The target is the Cohnella proteasome lid subunit RPN8/RPN11, which contains a Jab1/MPN metalloenzyme (JAMM) motif.

Target sequence: MRHSPEVQMTEQLLRALIEGCREAIPLEACGVLLGASDDAVLAVHDAVFIPNAAAAPEASFAFEPSAWIAAAFAAQKSRRLVVGFFHSHPASPPLPSDRDLRGWDGFGCHLIIGFRPSEAVRAYKANDDGTWEGLRLSLL

Starting minibinder: SRELRRQLRKLKKFQRIIDEFEEELDEESDPGSLQARQNAMIRSLLERKSRQTKRMIRRVERLIREEERQ

The predicted pose of the binder on its target:
């Protein structure tokens, strides 16, 4: 039986993440998640926002490359692992769009923060076949 | 010109950061691990950005040489 990890983060961090995404409305916010991982748990300890350099940032996201490199380098120097990614949907639920499904080539977990009809967060992982599966998100 | 030399210094500083990061990415990791996948993604990004930065450096250096010949 295949086992998917549980995603864990503090309520304080989740609130900070949502607030940061809210400040970007009407644009999609995006960034990286830092933490630790084992077979059972993917622990998110911090989130780092990366400027969205997509051509249509109201409906898509792409990391600004220099900021992404700087964030990854800083994480490595502080011995912190990138365990996943996040982006927001300013005007839609936290469900992956067709564009999200086709464009994501990341690793670890992916959080989507949605603001309509109300704010909510969902966690996902990409399977090897390109499909996304939902992960349990537990607040500590 | 002052602006071209300023641009050149910024580009060279950024290239040194890329070079340092690439060197540090050679840490051992299990194939398939989060660390290995992170390193692969980062290495691909660094390689692309390194080529772009080196092209810009060469272009700016050429422009500086042309200005100094006048």
């Amino acid at each position: 039986m295949r086992h998917s990890p549980e995603v864990q983060m503090t309520e304080q961090l989740l609130r900070a993440l949502i607030e940061g995404c809210r400040e970007a409305i009407p644009l999609e916010a995006c960034g990286v998640l830092l933490g630790a991982s084992d077979d059972a748990v993917l622990a998110v300890h911090d989130a780092v926002f990366i400027p969205n350099a997509a051509a249509a940032p109201e409906a898509s996201f792409a990391f600004e490359p220099s900021a992404w490199i700087a964030a990854a380098f800083a994480a490595q120097k502080s011995r912190r692992l990138v365990v996943g990614f996040f982006h927001s949907h300013p005007a839609s639920p936290p469900l992956p769009s067709d564009r999200d499904l086709r464009g994501w080539d990341g690793f670890g977990c992916h959080l989507i923060i949605g603001f309509r009809p109300s704010e909510a967060v969902r966690a996902y992982k990409a399977n090897d076949d390109g499909t996304w599966e939902g992960l349990r998100l537990s607040l500590l | 010109s002052r602006e071209l030399r300023r641009q050149l210094r910024k580009l060279k500083k950024f290239q040194r950061i890329i070079d340092e990061f690439e060197e540090e990415l050679d840490e051992e990791s299990d194939p398939g691990s989060l660390q290995a996948r992170q390193n692969a993604m980062i290495r691909s990004l660094l390689e692309r950005k390194s080529r772009q930065t080196k092209r810009m450096i060469r272009r700016v250096e050429r422009l500086i040489r042309e200005e100094e010949r006048q």

All structures and binding effects here are computed, and none has been tested experimentally.

In round 1, do the binder mutations E24K and R37N damage binding to the target?

Prediction: They do; binding suffers, so the starting design remains the parent sequence, the best so far. E24, in the binder's first helix, hydrogen-bonds through its backbone to target Q76, while R37, in the second helix, lies against target F107. Lysine reverses a charge near target K77 and asparagine has less reach than arginine. Either could matter, but the variant has no reliable pose to inspect.

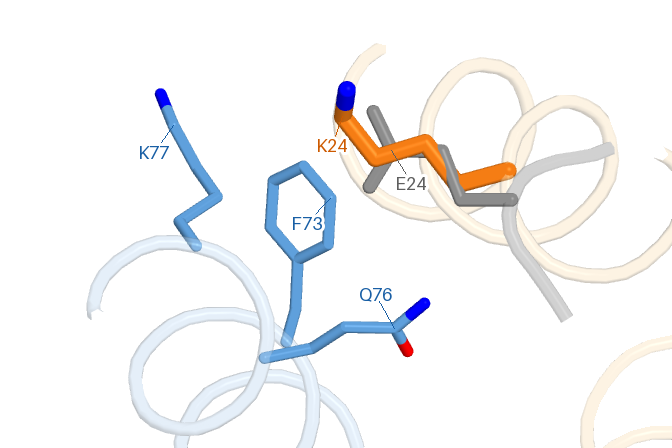
E24K near target F73, Q76 and K77, with the old side chain gray, the new one orange and target residues blue. Here and below, any dashes link polar atoms that lie close in one sampled model; the text counts only contacts that most of the models share.

In round 2, how do F14Y, L34N and R37Y affect affinity?

Prediction: Affinity decreases, and the mutations are dropped. Binder F14, in the first helix, rests on target S66 and I69, and L34, in the second, on target L81 and F107. A polar asparagine probably suits that greasy patch poorly, although the uncertain pose leaves the new tyrosines equally open to suspicion.

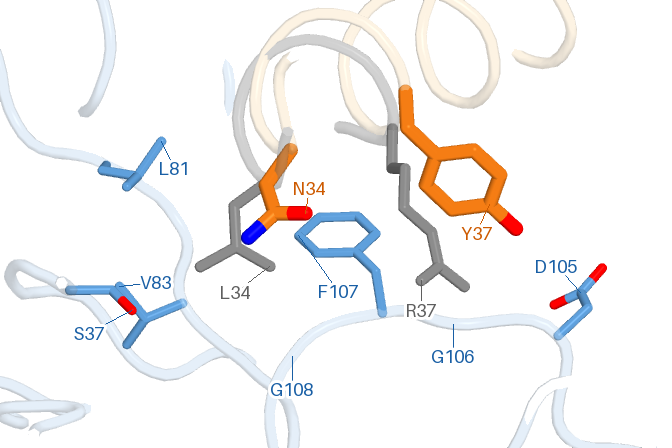
L34N and R37Y laid onto the parent's pose, near target L81, V83 and F107.

In round 3, does the F21S, R37V variant retain, exceed or fall short of the parent sequence's binding?

Prediction: It falls short and is set aside. The ring of binder F21, in the first helix, covers target A72, F73 and Q76. Serine would leave much of that surface bare, and valine may not reach target F107 as R37 does. With no dependable model, their effects cannot be separated.

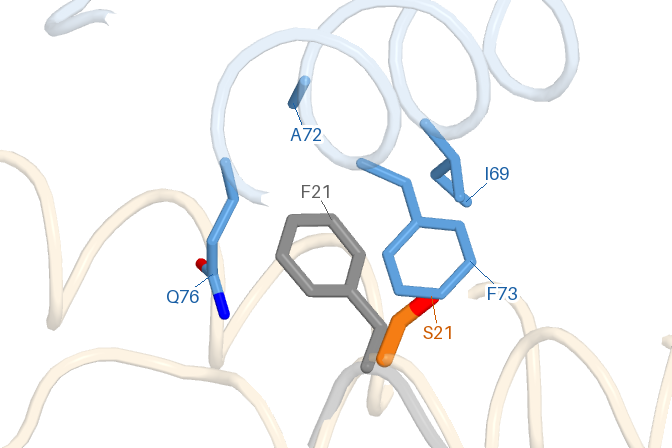
F21S laid onto the parent's pose, near target A72, F73 and Q76.

In round 4, does E24S harm binding?

Prediction: It doesn't; binding is about the same, and the parent sequence stays. Serine still hydrogen-bonds to target Q76, while the salt bridge from binder E20 to target K77 disappears. Neither the glutamate at 24 nor that bridge appears essential.

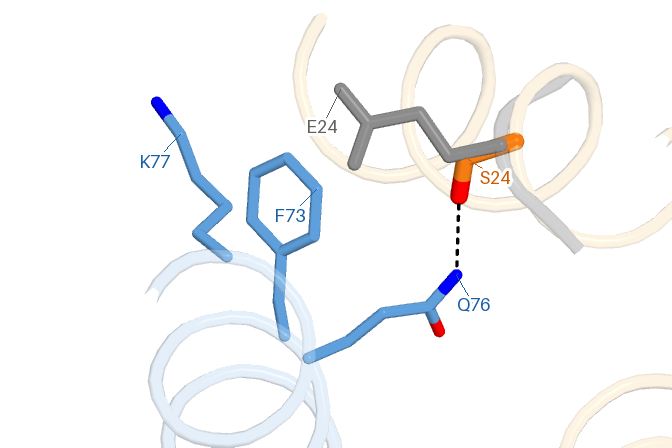
E24S with target F73, Q76 and K77.

In round 5, what do F14D, E20L and L25N do to affinity?

Prediction: Affinity decreases, so none is kept. Aspartate puts a charge where binder F14 meets the hydrophobic target I69, a plausible cost. Leucine replaces E20, which leans on target F73 and pairs with K77, and the binder's loop residue L25 only grazes target Q76. The variant cannot be placed with confidence.

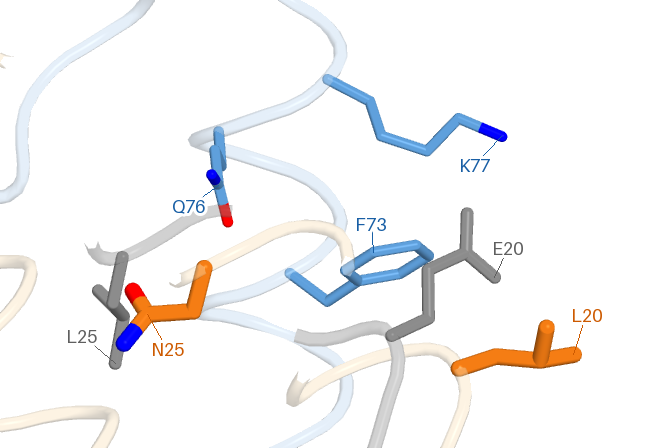
E20L and L25N beside target F73, Q76 and K77.

In round 6, how does the M41E, L46E variant compare with the parent sequence?

Prediction: It binds less well and is discarded. In the binder's second helix, M41 lies against target F85, D105, G106 and F107, and L46 against target I69. No trustworthy pose emerges, but both mutations bring negative charge to largely nonpolar surfaces, and E41 might also repel target D105.

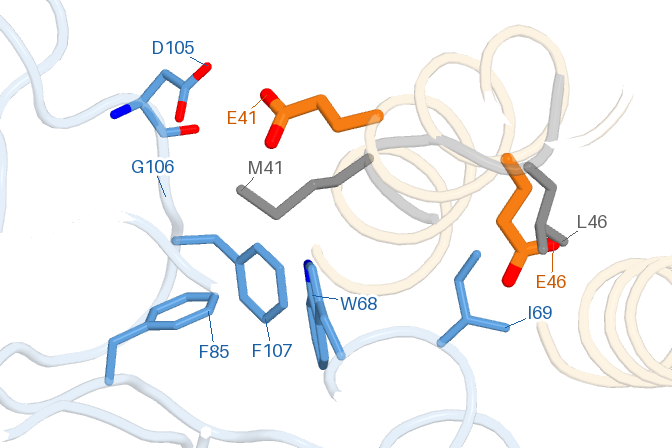
M41E and L46E laid onto the parent's pose, near target I69, F85, D105 and F107.

In round 7, does L34F damage binding?

Prediction: It doesn't; binding improves, and this variant becomes the parent sequence. Leucine touches target L81 and F107. Phenylalanine keeps both and extends to target S37, L42, V83 and G108, while binder Q38 also settles against target L81. The larger, flat ring seems to fill a hydrophobic patch that leucine only partly covers.

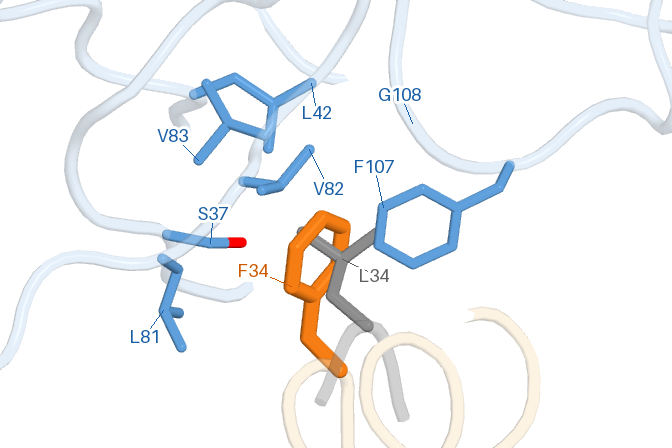
L34F among target S37, L42, L81, V83, F107 and G108.

In round 8, what is the effect of F21Y, L25N and R37Q on affinity?

Prediction: Affinity decreases sharply, and the parent sequence stands. Tyrosine adds a hydroxyl to the ring that sits on target A72, F73 and Q76, where there may be no room or partner for it. The binder also trades L25 near target Q76 and shortens residue 37, so without a credible pose the cause stays open.

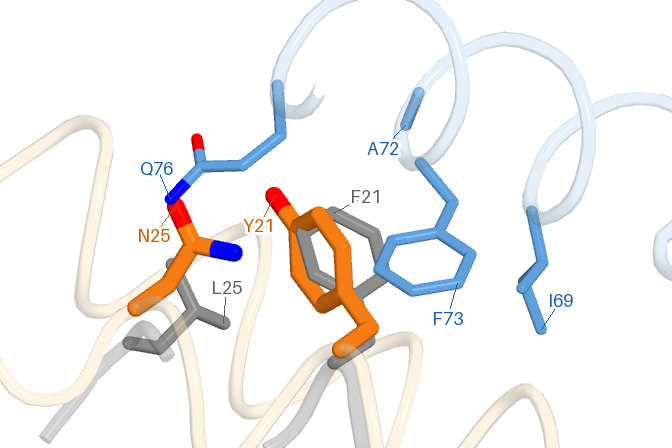
F21Y and L25N laid onto the parent's pose, near target A72, F73 and Q76.

In round 9, does F34R retain, exceed or fall short of the parent sequence's binding?

Prediction: It falls far short, so phenylalanine stays. The model no longer settles on a binding mode. Arginine is large, but its charged, flexible side chain is probably a poor substitute for a ring among target L42, L81, V83 and F107.

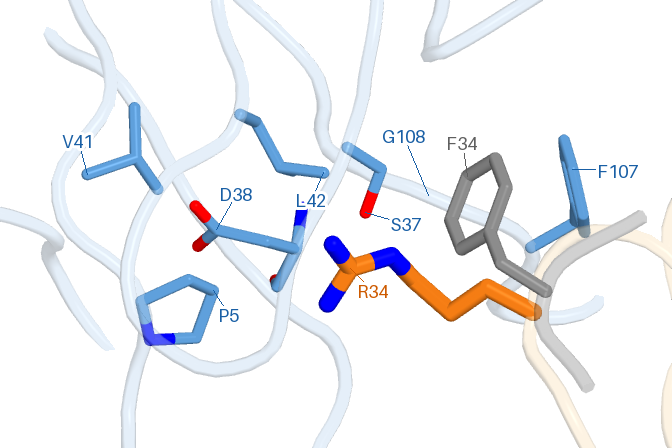
F34R laid onto the parent's pose, near target S37, D38, L42 and F107.

In round 10, do I17M and L46F hurt binding?

Prediction: They do; binding suffers badly, and both are dropped. Binder I17, in the first helix, contacts target F73, and L46 contacts target I69. Both replacements are hydrophobic, which suggests a problem of shape, perhaps crowding by the new ring. The pose is too uncertain to tell.

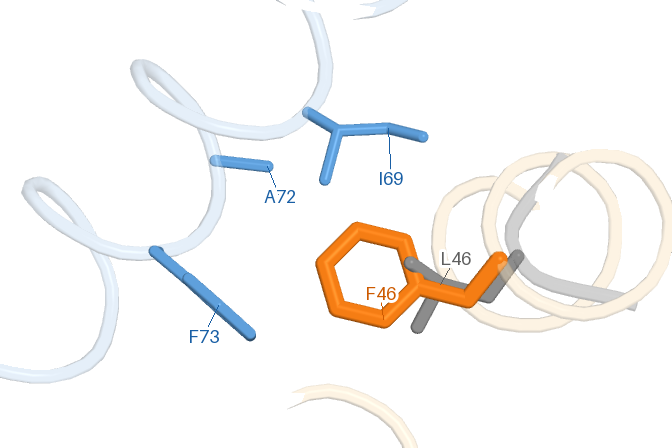
L46F near target I69, A72 and F73.

In round 11, how do E20D, F21I and F34W change affinity?

Prediction: Affinity falls steeply, and the variant is set aside. Aspartate shortens the acid that pairs with target K77, isoleucine removes the ring against target F73, and tryptophan may overfill the patch around target L81 and V83. No reliable complex is available to apportion the loss.

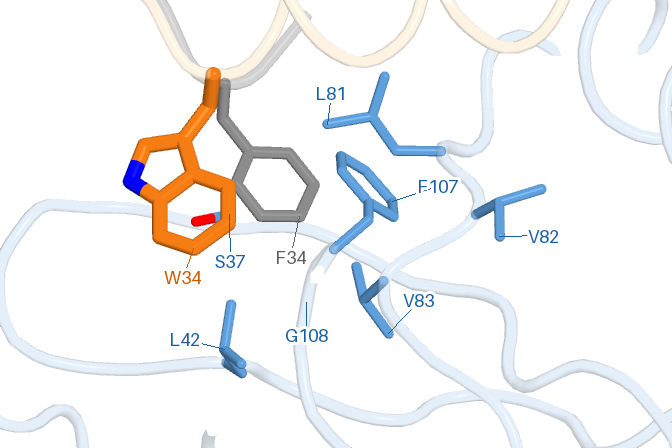
F34W laid onto the parent's pose, near target L42, L81, V83 and F107.

In round 12, where does F21L stand against the parent sequence?

Prediction: Its binding falls far short, and F21 is kept. This lone mutation preserves hydrophobicity yet leaves no convincing pose. The surface formed by target A72, F73 and Q76 apparently needs the breadth or aromatic character of phenylalanine, consistent with the losses in variants carrying serine or isoleucine here.

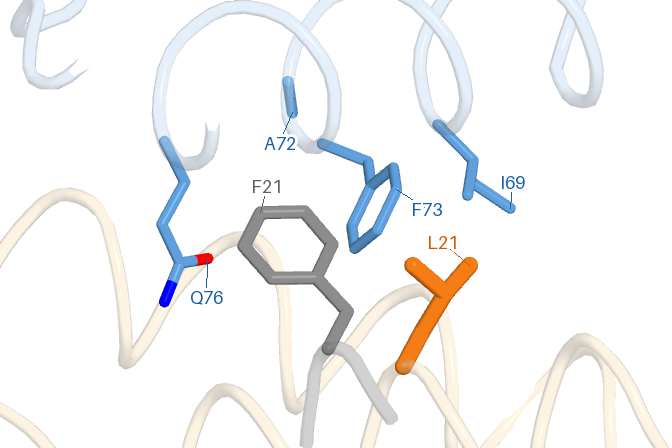
F21L near target I69, A72, F73 and Q76.

In round 13, does L45A damage binding?

Prediction: It does; binding suffers severely, so leucine stays. Binder L45, in the second helix, nestles against target W68 and I69. Alanine favors helices, so the likelier cost is lost hydrophobic contact, though the variant's placement is unresolved.

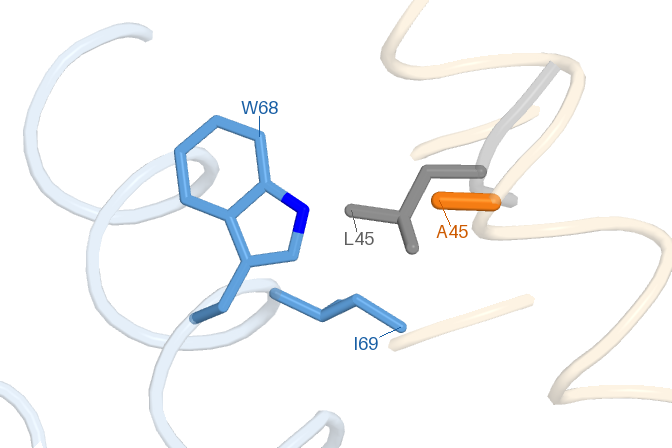
L45A beside target W68 and I69.

In round 14, what effect do E20Q, F34Y and I42G have on affinity?

Prediction: Affinity decreases greatly, and none is carried forward. Glutamine removes the charge facing target K77, and tyrosine brings a hydroxyl into the patch around target L81. Glycine strips away binder I42's contact with target W68 and may loosen the second helix. The model offers no firm pose to distinguish these possibilities.

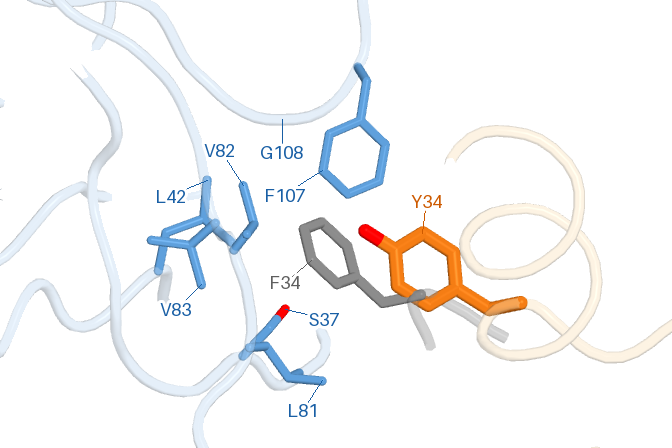
F34Y laid onto the parent's pose, near target L42, L81, V83 and F107.

In round 15, does the I17L, E20D variant retain, exceed or fall short of the parent sequence's binding?

Prediction: It exceeds it and becomes the new parent sequence. Isoleucine at 17 touches only target F73, whereas leucine also reaches target I69 and A70. D20 stays against target F73 but gives up the salt bridge to K77. Broader hydrophobic contact is a plausible source of the gain, although neither mutation is tested alone.

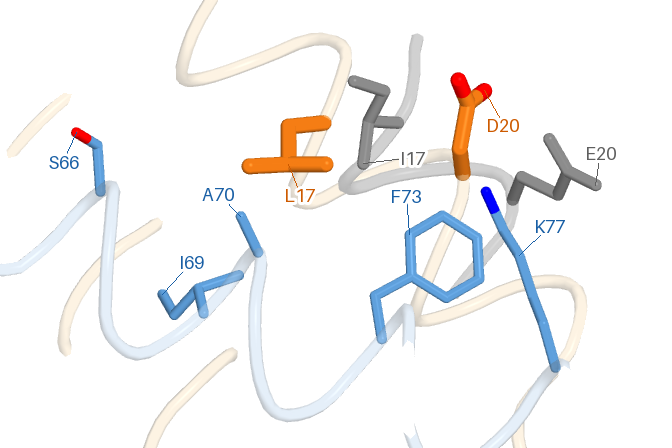
I17L and E20D with target I69, A70, F73 and K77.

In round 16, does F34V impair binding?

Prediction: It does; binding suffers heavily, and F34 remains. The pose becomes unreliable. Valine is nonpolar, but probably too short to span target L42, L81, V83 and F107, which fits the advantage of phenylalanine over leucine here.

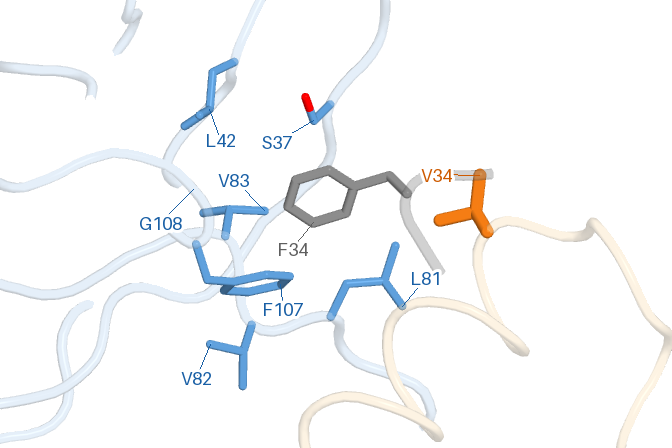
F34V laid onto the parent's pose, near target L42, L81, V83 and F107.

In round 17, how do F14L, P31G and N39K affect affinity?

Prediction: Affinity decreases, so the parent sequence is unchanged. Binder F14 covers target P65, S66 and I69, but leucine holds only S66. Although binder I18 gains target I69, L45 loses it, M41 leaves target W68, and E24 loses its backbone hydrogen bond to target Q76. Binder positions 31, in the loop, and 39, in the second helix, make no consistent target contact before or after, so any effect of theirs is probably indirect.

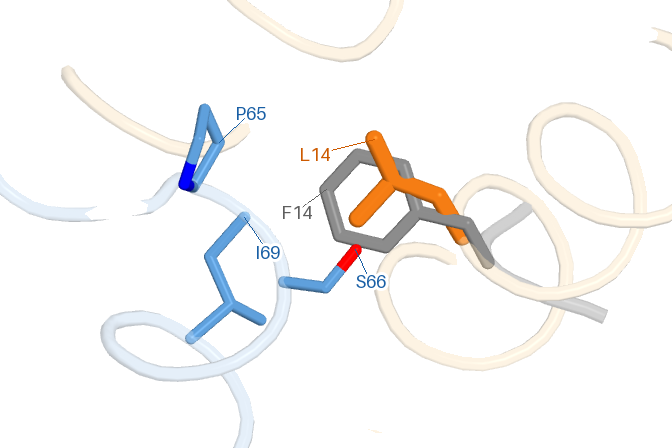
F14L beside target P65, S66 and I69.

In round 18, how does the F14L, Q35A, M41F variant compare with the parent sequence?

Prediction: It binds better, and all three mutations are kept. This time L14 preserves the contacts with target P65, S66 and I69, so its fit seems to depend on the accompanying mutations. A35, in the second helix, touches target L81 as glutamine does. M41 in the parent sequence meets target W68 and F107, and phenylalanine adds F85 and D105. Binder Q38 loses its hydrogen bond to the backbone of target V82, and binder K49 leaves target I69. A ring among the target's aromatics may outweigh these losses, but its share is not isolated.

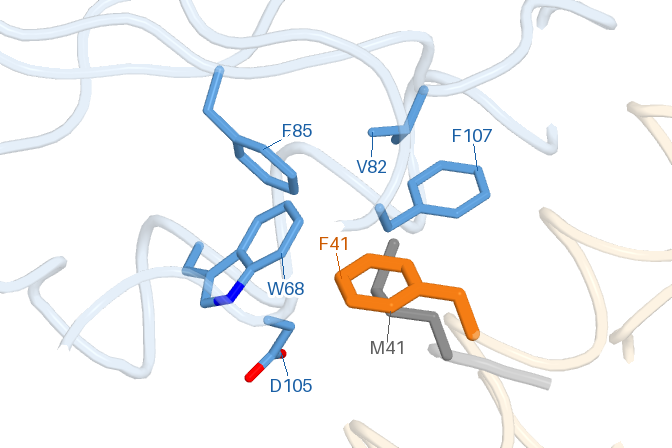
M41F among target W68, V82, F85, D105 and F107.

Which design is best overall?

Prediction: The round 18 variant, carrying F14L, I17L, E20D, L34F, Q35A and M41F, has a confidently modeled interface and is expected to bind far better than the starting design.

Final sequence: SRELRRQLRKLKKLQRLIDDFEEELDEESDPGSFAARQNAFIRSLLERKSRQTKRMIRRVERLIREEERQ

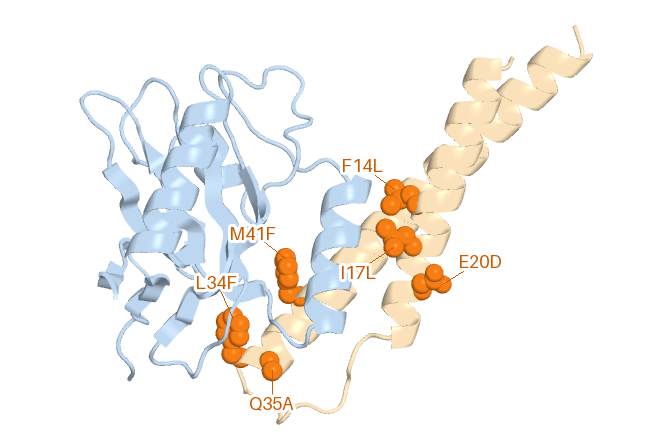
The final complex, with the target pale blue, the binder pale orange and side chains that differ from the start as orange spheres.

What does this target want from a binder?

Prediction: The models favor closely fitted hydrophobic side chains on both binder helices. The first helix follows the target helix from P65 to Q76, with phenylalanine or, in the right context, leucine at 14, leucine at 17 and phenylalanine at 21. On the second, F34 fills the patch around target L42, L81, V83 and F107, with Q38 alongside. F41 sits among target W68, F85 and F107, L45 covers target W68 and I69, and L46 adds to the contact with I69.

Polar contacts look more negotiable. Binder position 24 tolerates serine while keeping a hydrogen bond to target Q76, and improved designs do without the salt bridge to target K77 and the hydrogen bond to target V82. The final model pairs binder R48 with target D105, though its value is untested.

The predictions argue most directly against shrinking binder F21, F34 or L45, or putting arginine at 34. From combined mutations, they more tentatively disfavor acids at 14, 41 and 46, tyrosine at 21 or 34, and extra bulk such as tryptophan at 34 or phenylalanine at 46.